User: Which surface of the target does this nanobody cover? The target is a ModE family transcriptional regulator from a Caldisericota bacterium, possibly a single domain of it.

Target: MRRMSTKEGRRARADFGLRLKDGLNLNIRFWLSKKGKIVCASGRINLLENIEKFGSLTKAAKSMNISYRHAWLLIDGMRKAYGRKIIKTRIGGFKGGGAELTEEGKKLIKKFYRCRKEILERLRDVK

Starting nanobody: QVQLVESGGGLVQPGRSLRLSCAASGYTDNLGWMAWYRQAPGKQRELVASISTFGRTDYADSVKGRFTISRDNGKNTVYLQMNSLKPEDTAVYYCNVIRYDYWGQGTQVTVSS

Folding the sequences together gives this model.
Amino acid sequence: MRRMSTKEGRRARADFGLRLKDGLNLNIRFWLSKKGKIVCASGRINLLENIEKFGSLTKAAKSMNISYRHAWLLIDGMRKAYGRKIIKTRIGGFKGGGAELTEEGKKLIKKFYRCRKEILERLRDVK
Amino acid sequence: QVQLVESGGGLVQPGRSLRLSCAASGYTDNLGWMAWYRQAPGKQRELVASISTFGRTDYADSVKGRFTISRDNGKNTVYLQMNSLKPEDTAVYYCNVIRYDYWGQGTQVTVSS
């Protein structure tokens, strides 16, 4: 499955890279896990961002060209691995059901981006 | 329920810069993604840039590398830094909260010699 972009102004990607002085490109993927199970990587974080954007799991899935069932399975997998609900049903959804992030879901996104930022900061000296 | 007020538009020469601001007031809890759209005379409104609560950004191809969207969640304000302005950037620029489809009144940007 193709990786989705997450950062604008620098080839906006879910994963990131750094150009080395000798012309090589360092490419990094990372993920958060708990008790040996993957909680999230860039793809799952992108799904959460799109749920926030559209207020709907159906619309978020459509924006990513994946099925509703696939999107639901990704969310359920995050819940099982993390041990906490990541999204909640919003009362009053009128098409495809309403959804929004739980506070735990928001904190998970913040932690993922904080980790990403720290990794990028440390890699500045690898050149 | 939420009021959006744009500012910072004006008349500038090509190659110059402008910085737009959009302040949100009212019930600003959990606004989510915010965006800038623009509409030139006789054209459809188009997305220029959007930004999530967490800082993820998306840009129209026509403005990549020249425009930067940013936000200050503590002030409920979103910004659009527009560098290297071209006559084709002339438009009314609108601030938008995507999930709830809230719109500001717009601010005019005119790029002309």
């Amino acid at each position: 499955m193709r990786r989705m972009s997450t950062k604008e102004g620098r080839r906006a990607r879910a994963d990131f890279g750094l150009r080395l002085k000798d012309g090589l490109n360092l490419n990094i993927r990372f993920w958060l896990s708990k008790k040996g199970k993957i909680v999230c990587a860039s793809g799952r974080i992108n799904l959460l961002e799109n749920i926030e954007k559209f207020g709907s799991l159906t619309k978020a899935a459509k924006s990513m060209n994946i099925s509703y069932r696939h999107a639901w399975l990704l969310i359920d997998g995050m819940r099982k691995a993390y041990g906490r609900k990541i999204i909640k049903t919003r009362i009053g959804g009128f098409k495809g059901g309403g959804a929004e992030l739980t506070e735990e879901g928001k904190k998970l996104i913040k932690k993922f981006y904080r980790c990403r930022k720290e990794i990028l900061e440390r890699l500045r000296d690898v050149k | 329920q939420v009021q959006l007020v744009e500012s910072g538009g004006g008349l500038v020469q090509p190659g110059r810069s402008l910085r737009l601001s959009c302040a949100a007031s009212g019930y600003t809890d959990n606004l989510g993604w915010m965006a800038w759209y623009r509409q030139a005379p006789g054209k459809q409104r188009e997305l220029v840039a959007s930004i999530s609560t967490f800082g993820r950004t998306d840009y129209a191809d026509s403005v990549k590398g020249r425009f930067t969207i940013s936000r200050d969640n503590g002030k409920n304000t979103v910004y659009l830094q527009m560098n290297s302005l071209k006559p084709e950037d002339t438009a009314v620029y609108y601030c938008n909260v995507i999930r709830y489809d809230y719109w500001g009144q717009g601010t005019q940007v005119t790029v002309s010699s």

Advisor: It covers a mostly helical patch. One helix supplies Asn46, Glu49, Glu52 and Lys53, followed by Gly55 in a loop. Another supplies Lys106, Ile109, Lys110 and Tyr113, and a strand adds Leu101. Numbering is sequential along each chain, with no antibody scheme.

All structures and mutation effects here are inferred by computation, not measured. Each trial is compared with the reference, the best design so far.

User: What do Phe54Tyr and Arg56Leu do in the binder's CDR2?

Advisor: The pair is computed to be unfavorable. Phe54 lies against the target's Glu49, Glu52, Leu101, Lys106, Ile109, Lys110 and Tyr113, whereas tyrosine keeps only Ile109, Lys110 and Tyr113. Leucine still rests on target Glu49 but cannot make Arg56's hydrogen bond to Asn46. Binder Thr53 also loses its hydrogen bond to Glu52. Either mutation could be responsible.

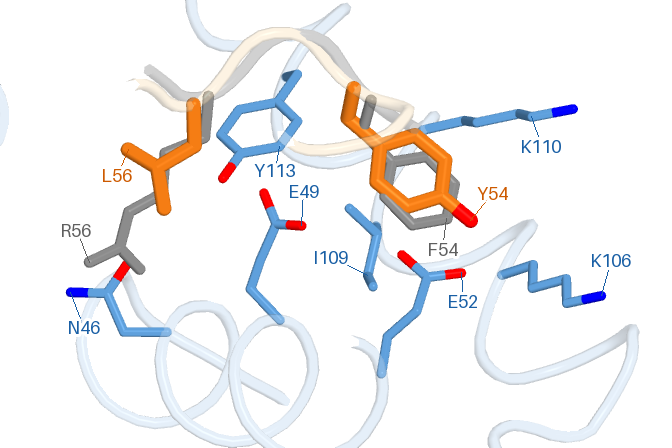
Phe54Tyr and Arg56Leu near target Asn46, Glu49 and Ile109, with old side chains gray, new ones orange and target residues blue. Only one of the repeated predictions is pictured each time, with dashes for its possible hydrogen bonds; some don't hold up in repeat predictions, and the text doesn't count them.

User: And Arg56Tyr, with Ile98Leu in CDR3?

Advisor: The modelled interface deteriorates sharply, and the nanobody has no reliable placement. Tyrosine removes a positive charge beside target Glu49, while leucine reshapes the side chain resting on target Lys53. Either might disturb the fit.

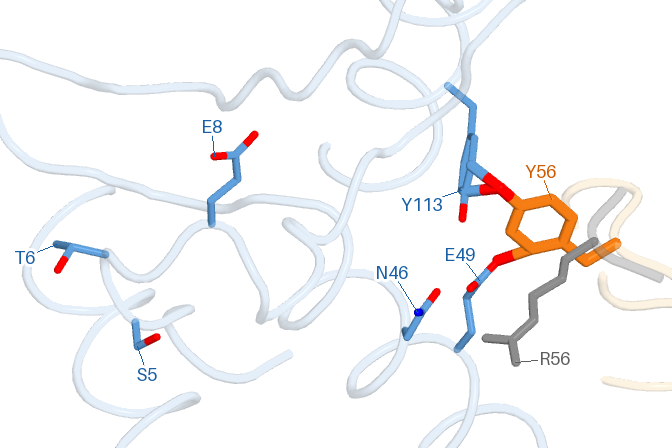
Arg56Tyr with target Asn46, Glu49 and Tyr113.

User: What about Thr57Asn and Asp58Trp in CDR2?

Advisor: They are predicted to impair binding greatly, leaving the pose uncertain. Thr57 has no consistent contact, but Asp58 forms a salt bridge with target Lys53. Replacing that carboxylate with a bulky neutral ring is the likelier cause.

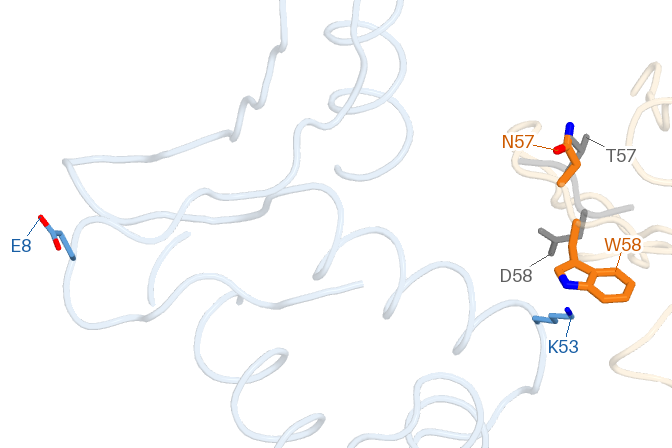
Thr57Asn and Asp58Trp with target Glu8 and Lys53.

User: How does Thr53Arg fare together with Phe54Tyr?

Advisor: This CDR2 pair performs about the same in silico, so the reference stays. Arginine turns threonine's hydrogen bond with target Glu52 into a salt bridge, though it approaches the similarly charged Lys106. Tyrosine gives up Glu52, Leu101 and Lys106, and binder Trp33 loses its packing on Glu52. Gains and losses may cancel.

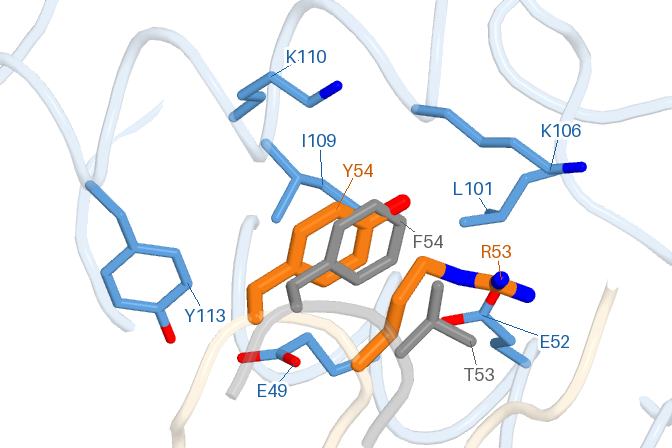
Thr53Arg and Phe54Tyr with target Glu52, Leu101 and Lys106.

User: What happens with Ser50Gly and Ser52Arg, also in CDR2?

Advisor: They are computed to be strongly unfavorable, with no dependable pose. Ser50 only grazes target Lys53, while Ser52 hydrogen-bonds to Glu49. Arginine complements glutamate in charge, but may be too long for a place that serine fits. Glycine could also loosen the backbone.

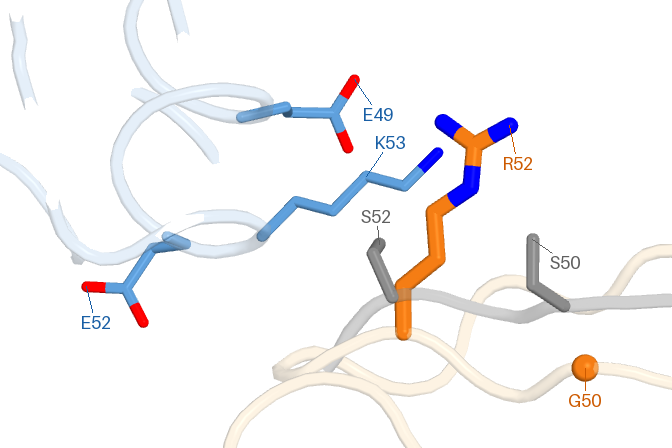
Ser50Gly and Ser52Arg with target Glu49, Glu52 and Lys53.

User: And Trp33Tyr in CDR1, combined with Phe54Tyr?

Advisor: The variant underperforms badly in silico and cannot be placed with confidence. Trp33 lies across target Glu49, Glu52 and Lys53 and hydrogen-bonds to the Glu49 backbone. Tyrosine has a smaller ring and lacks the indole NH. Since Tyr54 retains a pose in earlier trials, suspicion falls mainly on position 33.

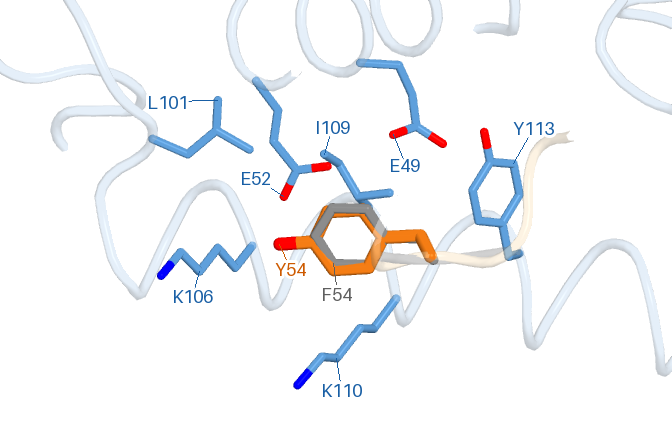
Phe54Tyr laid onto the reference pose, with target Leu101, Ile109 and Tyr113.

User: What does Thr53Arg do alongside Thr57His?

Advisor: The pair is predicted to improve binding and becomes the reference. Arg53 lies against target Glu52 and forms a salt bridge with it, despite nearby Lys106, while binder Phe54 loses its Glu52 contact. Neither residue at 57 touches the target consistently. The salt bridge is a plausible explanation, although an indirect effect of histidine remains possible.

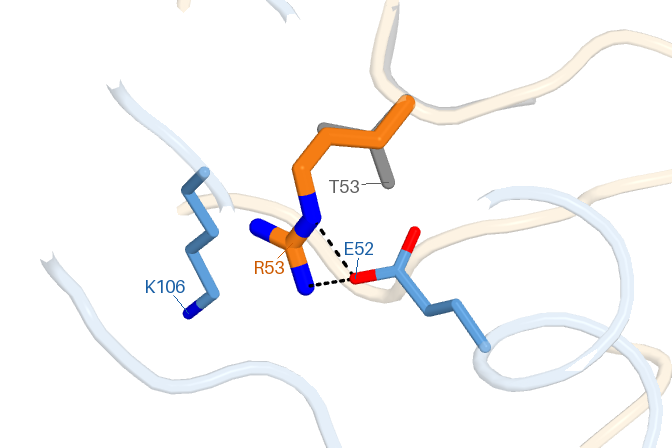
Thr53Arg with target Glu52 and Lys106.

User: From there, what about Arg56Ser and, in CDR3, Arg99Val?

Advisor: The modelled interface deteriorates severely, and no trustworthy pose emerges. In the reference, Arg56 reaches target Asn46 and Glu49, and Arg99 rests on Gly55. Both replacements are short and uncharged, so lost reach or lost charge could matter.

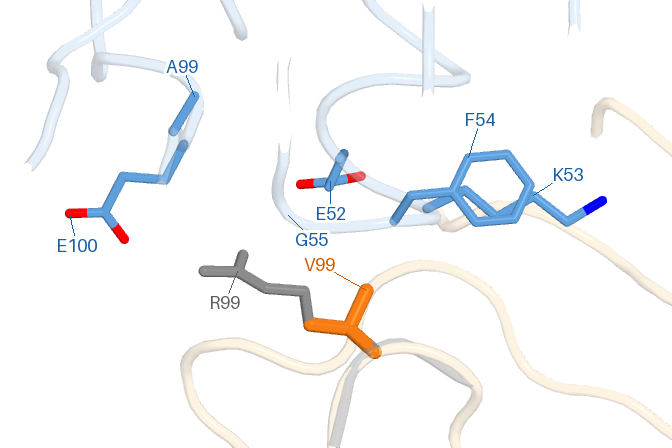
Arg99Val laid onto the reference pose, with target Glu52, Gly55 and Glu100.

User: How do Phe54Leu and Arg99Ser compare?

Advisor: They are computed to be highly unfavorable, and the nanobody shifts. Leucine merely brushes target Ile109 and Lys110, suggesting that it cannot fill the ring's place. Ser99 trades the Gly55 contact for hydrogen bonds from its backbone to target Arg90 and the Lys53 backbone. Binder Arg56 gains contact with Tyr113, but Ser52 loses its bond to Glu49 and Arg53 its packing on Glu52.

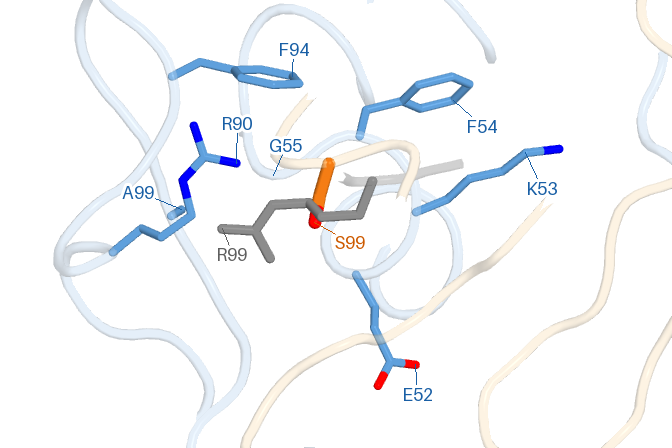
Arg99Ser with target Lys53, Gly55 and Arg90.

User: And Ile98Val with Arg99Ile, both in CDR3?

Advisor: A large impairment of binding is predicted, with the pose unresolved. Valine shortens the side chain against target Lys53, and isoleucine puts a branched hydrocarbon where flexible arginine meets Gly55. Their effects cannot be separated.

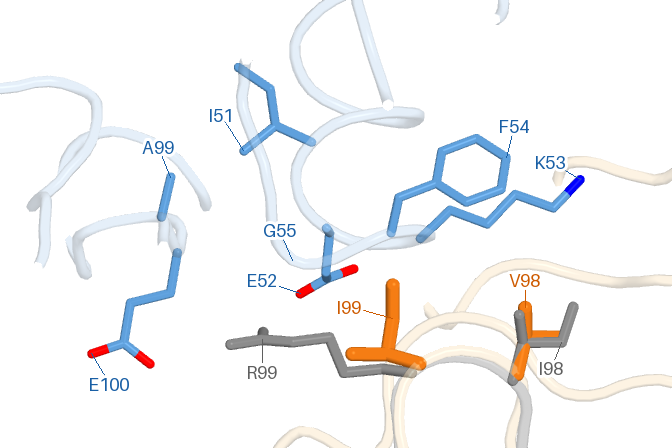
Ile98Val and Arg99Ile laid onto the reference pose, with target Lys53 and Gly55.

User: What follows from Phe54Gln and Arg56His?

Advisor: This variant falls far short of the reference in silico and lacks a convincing pose. Glutamine brings a polar amide to the hydrocarbon surface around target Leu101 and Ile109. Histidine, shorter than arginine and mostly neutral, may fail to reach Asn46.

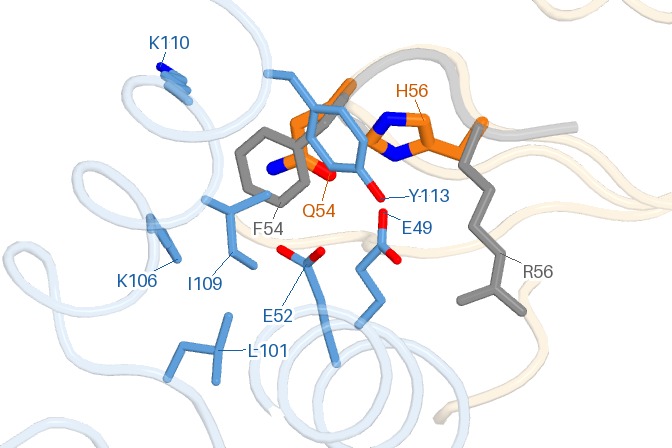
Phe54Gln and Arg56His with target Glu49, Leu101 and Ile109.

User: What about Trp33Tyr with Arg53Ser?

Advisor: The combination is computed to be very unfavorable, and its placement is unreliable. Serine cannot form the salt bridge to target Glu52, and tyrosine replaces the indole against Glu49 and Lys53. The start holds a pose with small Thr53, which again suggests that losing Trp33 matters.

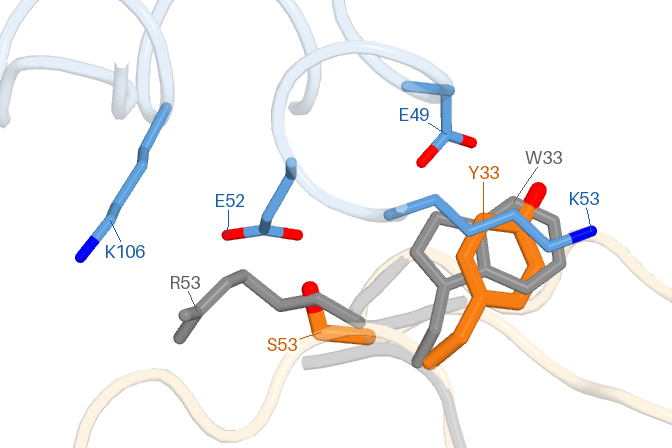
Trp33Tyr and Arg53Ser laid onto the reference pose, with target Glu49, Glu52 and Lys53.

User: And Gly32Ala in CDR1, with Phe54Trp?

Advisor: Predicted binding is essentially unchanged, so neither is kept. Alanine presses on target Glu52, which glycine hardly reaches. Tryptophan keeps Ile109, Lys110 and Tyr113, adding Glu49 but leaving Leu101 and Lys106.

The pose shifts, and binder Arg53 loses both its Glu52 contacts and its proximity to Lys106. Meanwhile, Ser50 hydrogen-bonds to target Lys53, and Arg56 packs against Asn46 and forms a salt bridge with Glu49. These exchanges appear to balance.

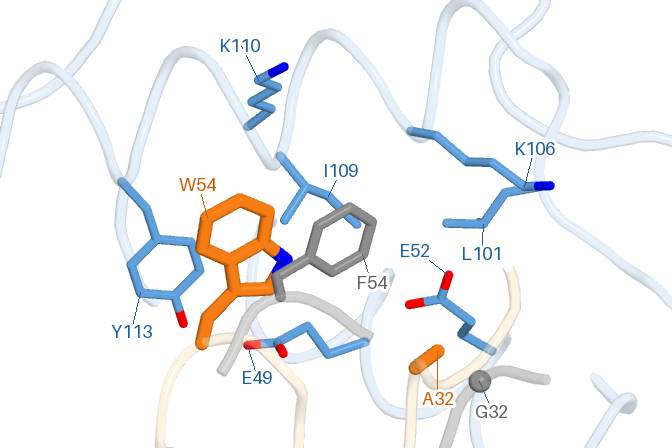
Gly32Ala and Phe54Trp with target Glu49, Glu52 and Ile109.

User: How do Trp33Glu and Ile98Asp fare?

Advisor: The modelled interface deteriorates drastically, leaving no credible pose. Both original residues pack against target Lys53. Acids could attract that lysine, but they sacrifice hydrophobic surface and bring negative charge toward Glu49 and Glu52.

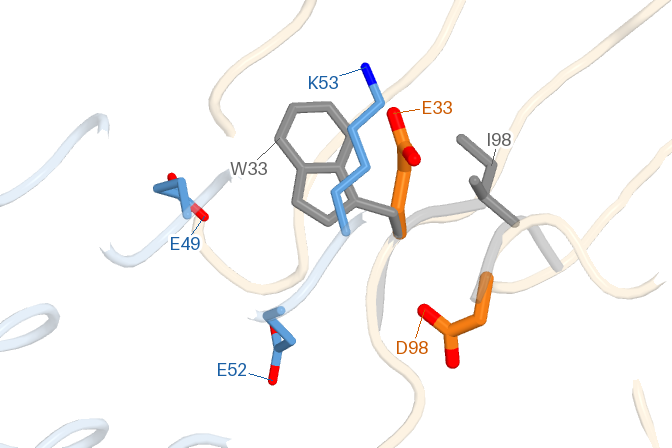
Trp33Glu and Ile98Asp laid onto the reference pose, with target Glu49, Glu52 and Lys53.

User: What about Asn30Gly in CDR1, with His57Thr?

Advisor: The pair outperforms the reference in silico and replaces it, restoring the original Thr57. Asn30 hydrogen-bonds to target Glu100 and Lys106 in the starting design, but in the reference neither position has a steady contact, and the replacements make none.

Elsewhere, binder Phe54 regains Glu49, Asp58 its salt bridge with Lys53, and Arg99 its hydrogen bond to the Glu52 backbone. The loops may settle differently, but the contacts do not reveal how, or which mutation is responsible.

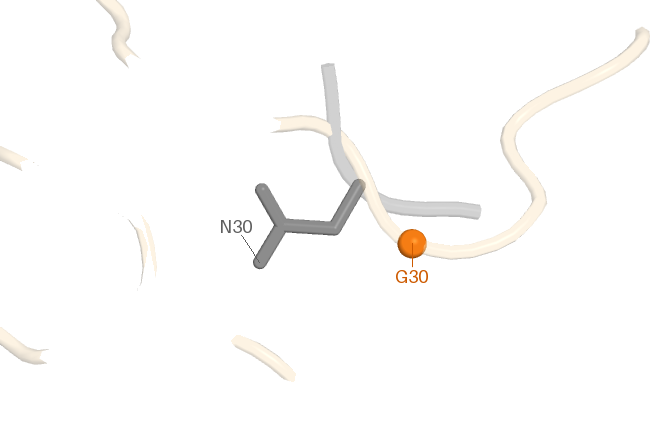
Asn30Gly, with no target residue close enough to be drawn.

User: What do Phe54Leu and Arg99Ser do on this reference?

Advisor: They are predicted to impair binding heavily, this time without even a reliable shifted pose. The mutations remove the ring near target Leu101 and Ile109, along with an arginine that now bonds to the Glu52 backbone and lies against the target's Lys53, Phe54 and Gly55. Smaller side chains probably cover too little of these surfaces.

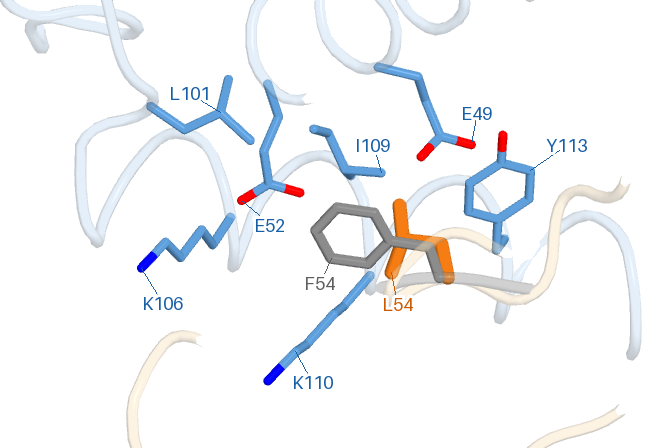
Phe54Leu laid onto the reference pose, with target Leu101, Ile109 and Tyr113.

User: Which design is best overall, and what does this target want?

Advisor: The best carries Asn30Gly and Thr53Arg. It far outperforms the start in silico, although its predicted interface is only moderately confident.

Best design: QVQLVESGGGLVQPGRSLRLSCAASGYTDGLGWMAWYRQAPGKQRELVASISRFGRTDYADSVKGRFTISRDNGKNTVYLQMNSLKPEDTAVYYCNVIRYDYWGQGTQVTVSS

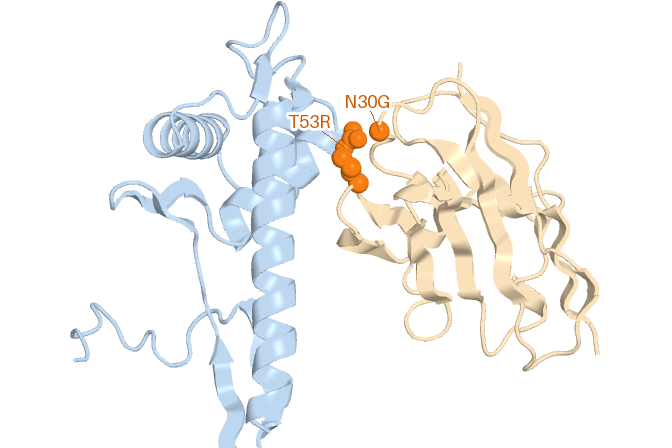
The whole final complex, with the target pale blue, the binder pale orange and side chains that differ from the start as orange spheres.

The predictions favor large rings at two binder positions. Trp33 covers target Glu49, Glu52 and Lys53, while Phe54 meets Leu101, Ile109, Tyr113 and their charged neighbors. Tyrosine or tryptophan at 54 can break even alongside another mutation, but neither brings a net gain.

Around these rings, the predictions favor matched polar partners: Arg53 for target Glu52, small Ser52 for Glu49, Arg56 for Asn46 and Glu49, and Asp58 for Lys53. Hydrophobic Ile98 rests on Lys53, and long Arg99 reaches the helix end and Gly55. Gly30 and Thr57 accompany the best result without steady contacts of their own.

The changes to avoid appear to be shrinking Trp33, removing the ring at 54, crowding 52 or 58, putting acids at 33 and 98, and replacing Arg56 or Arg99. Because every trial pairs two mutations, each of these preferences remains an inference.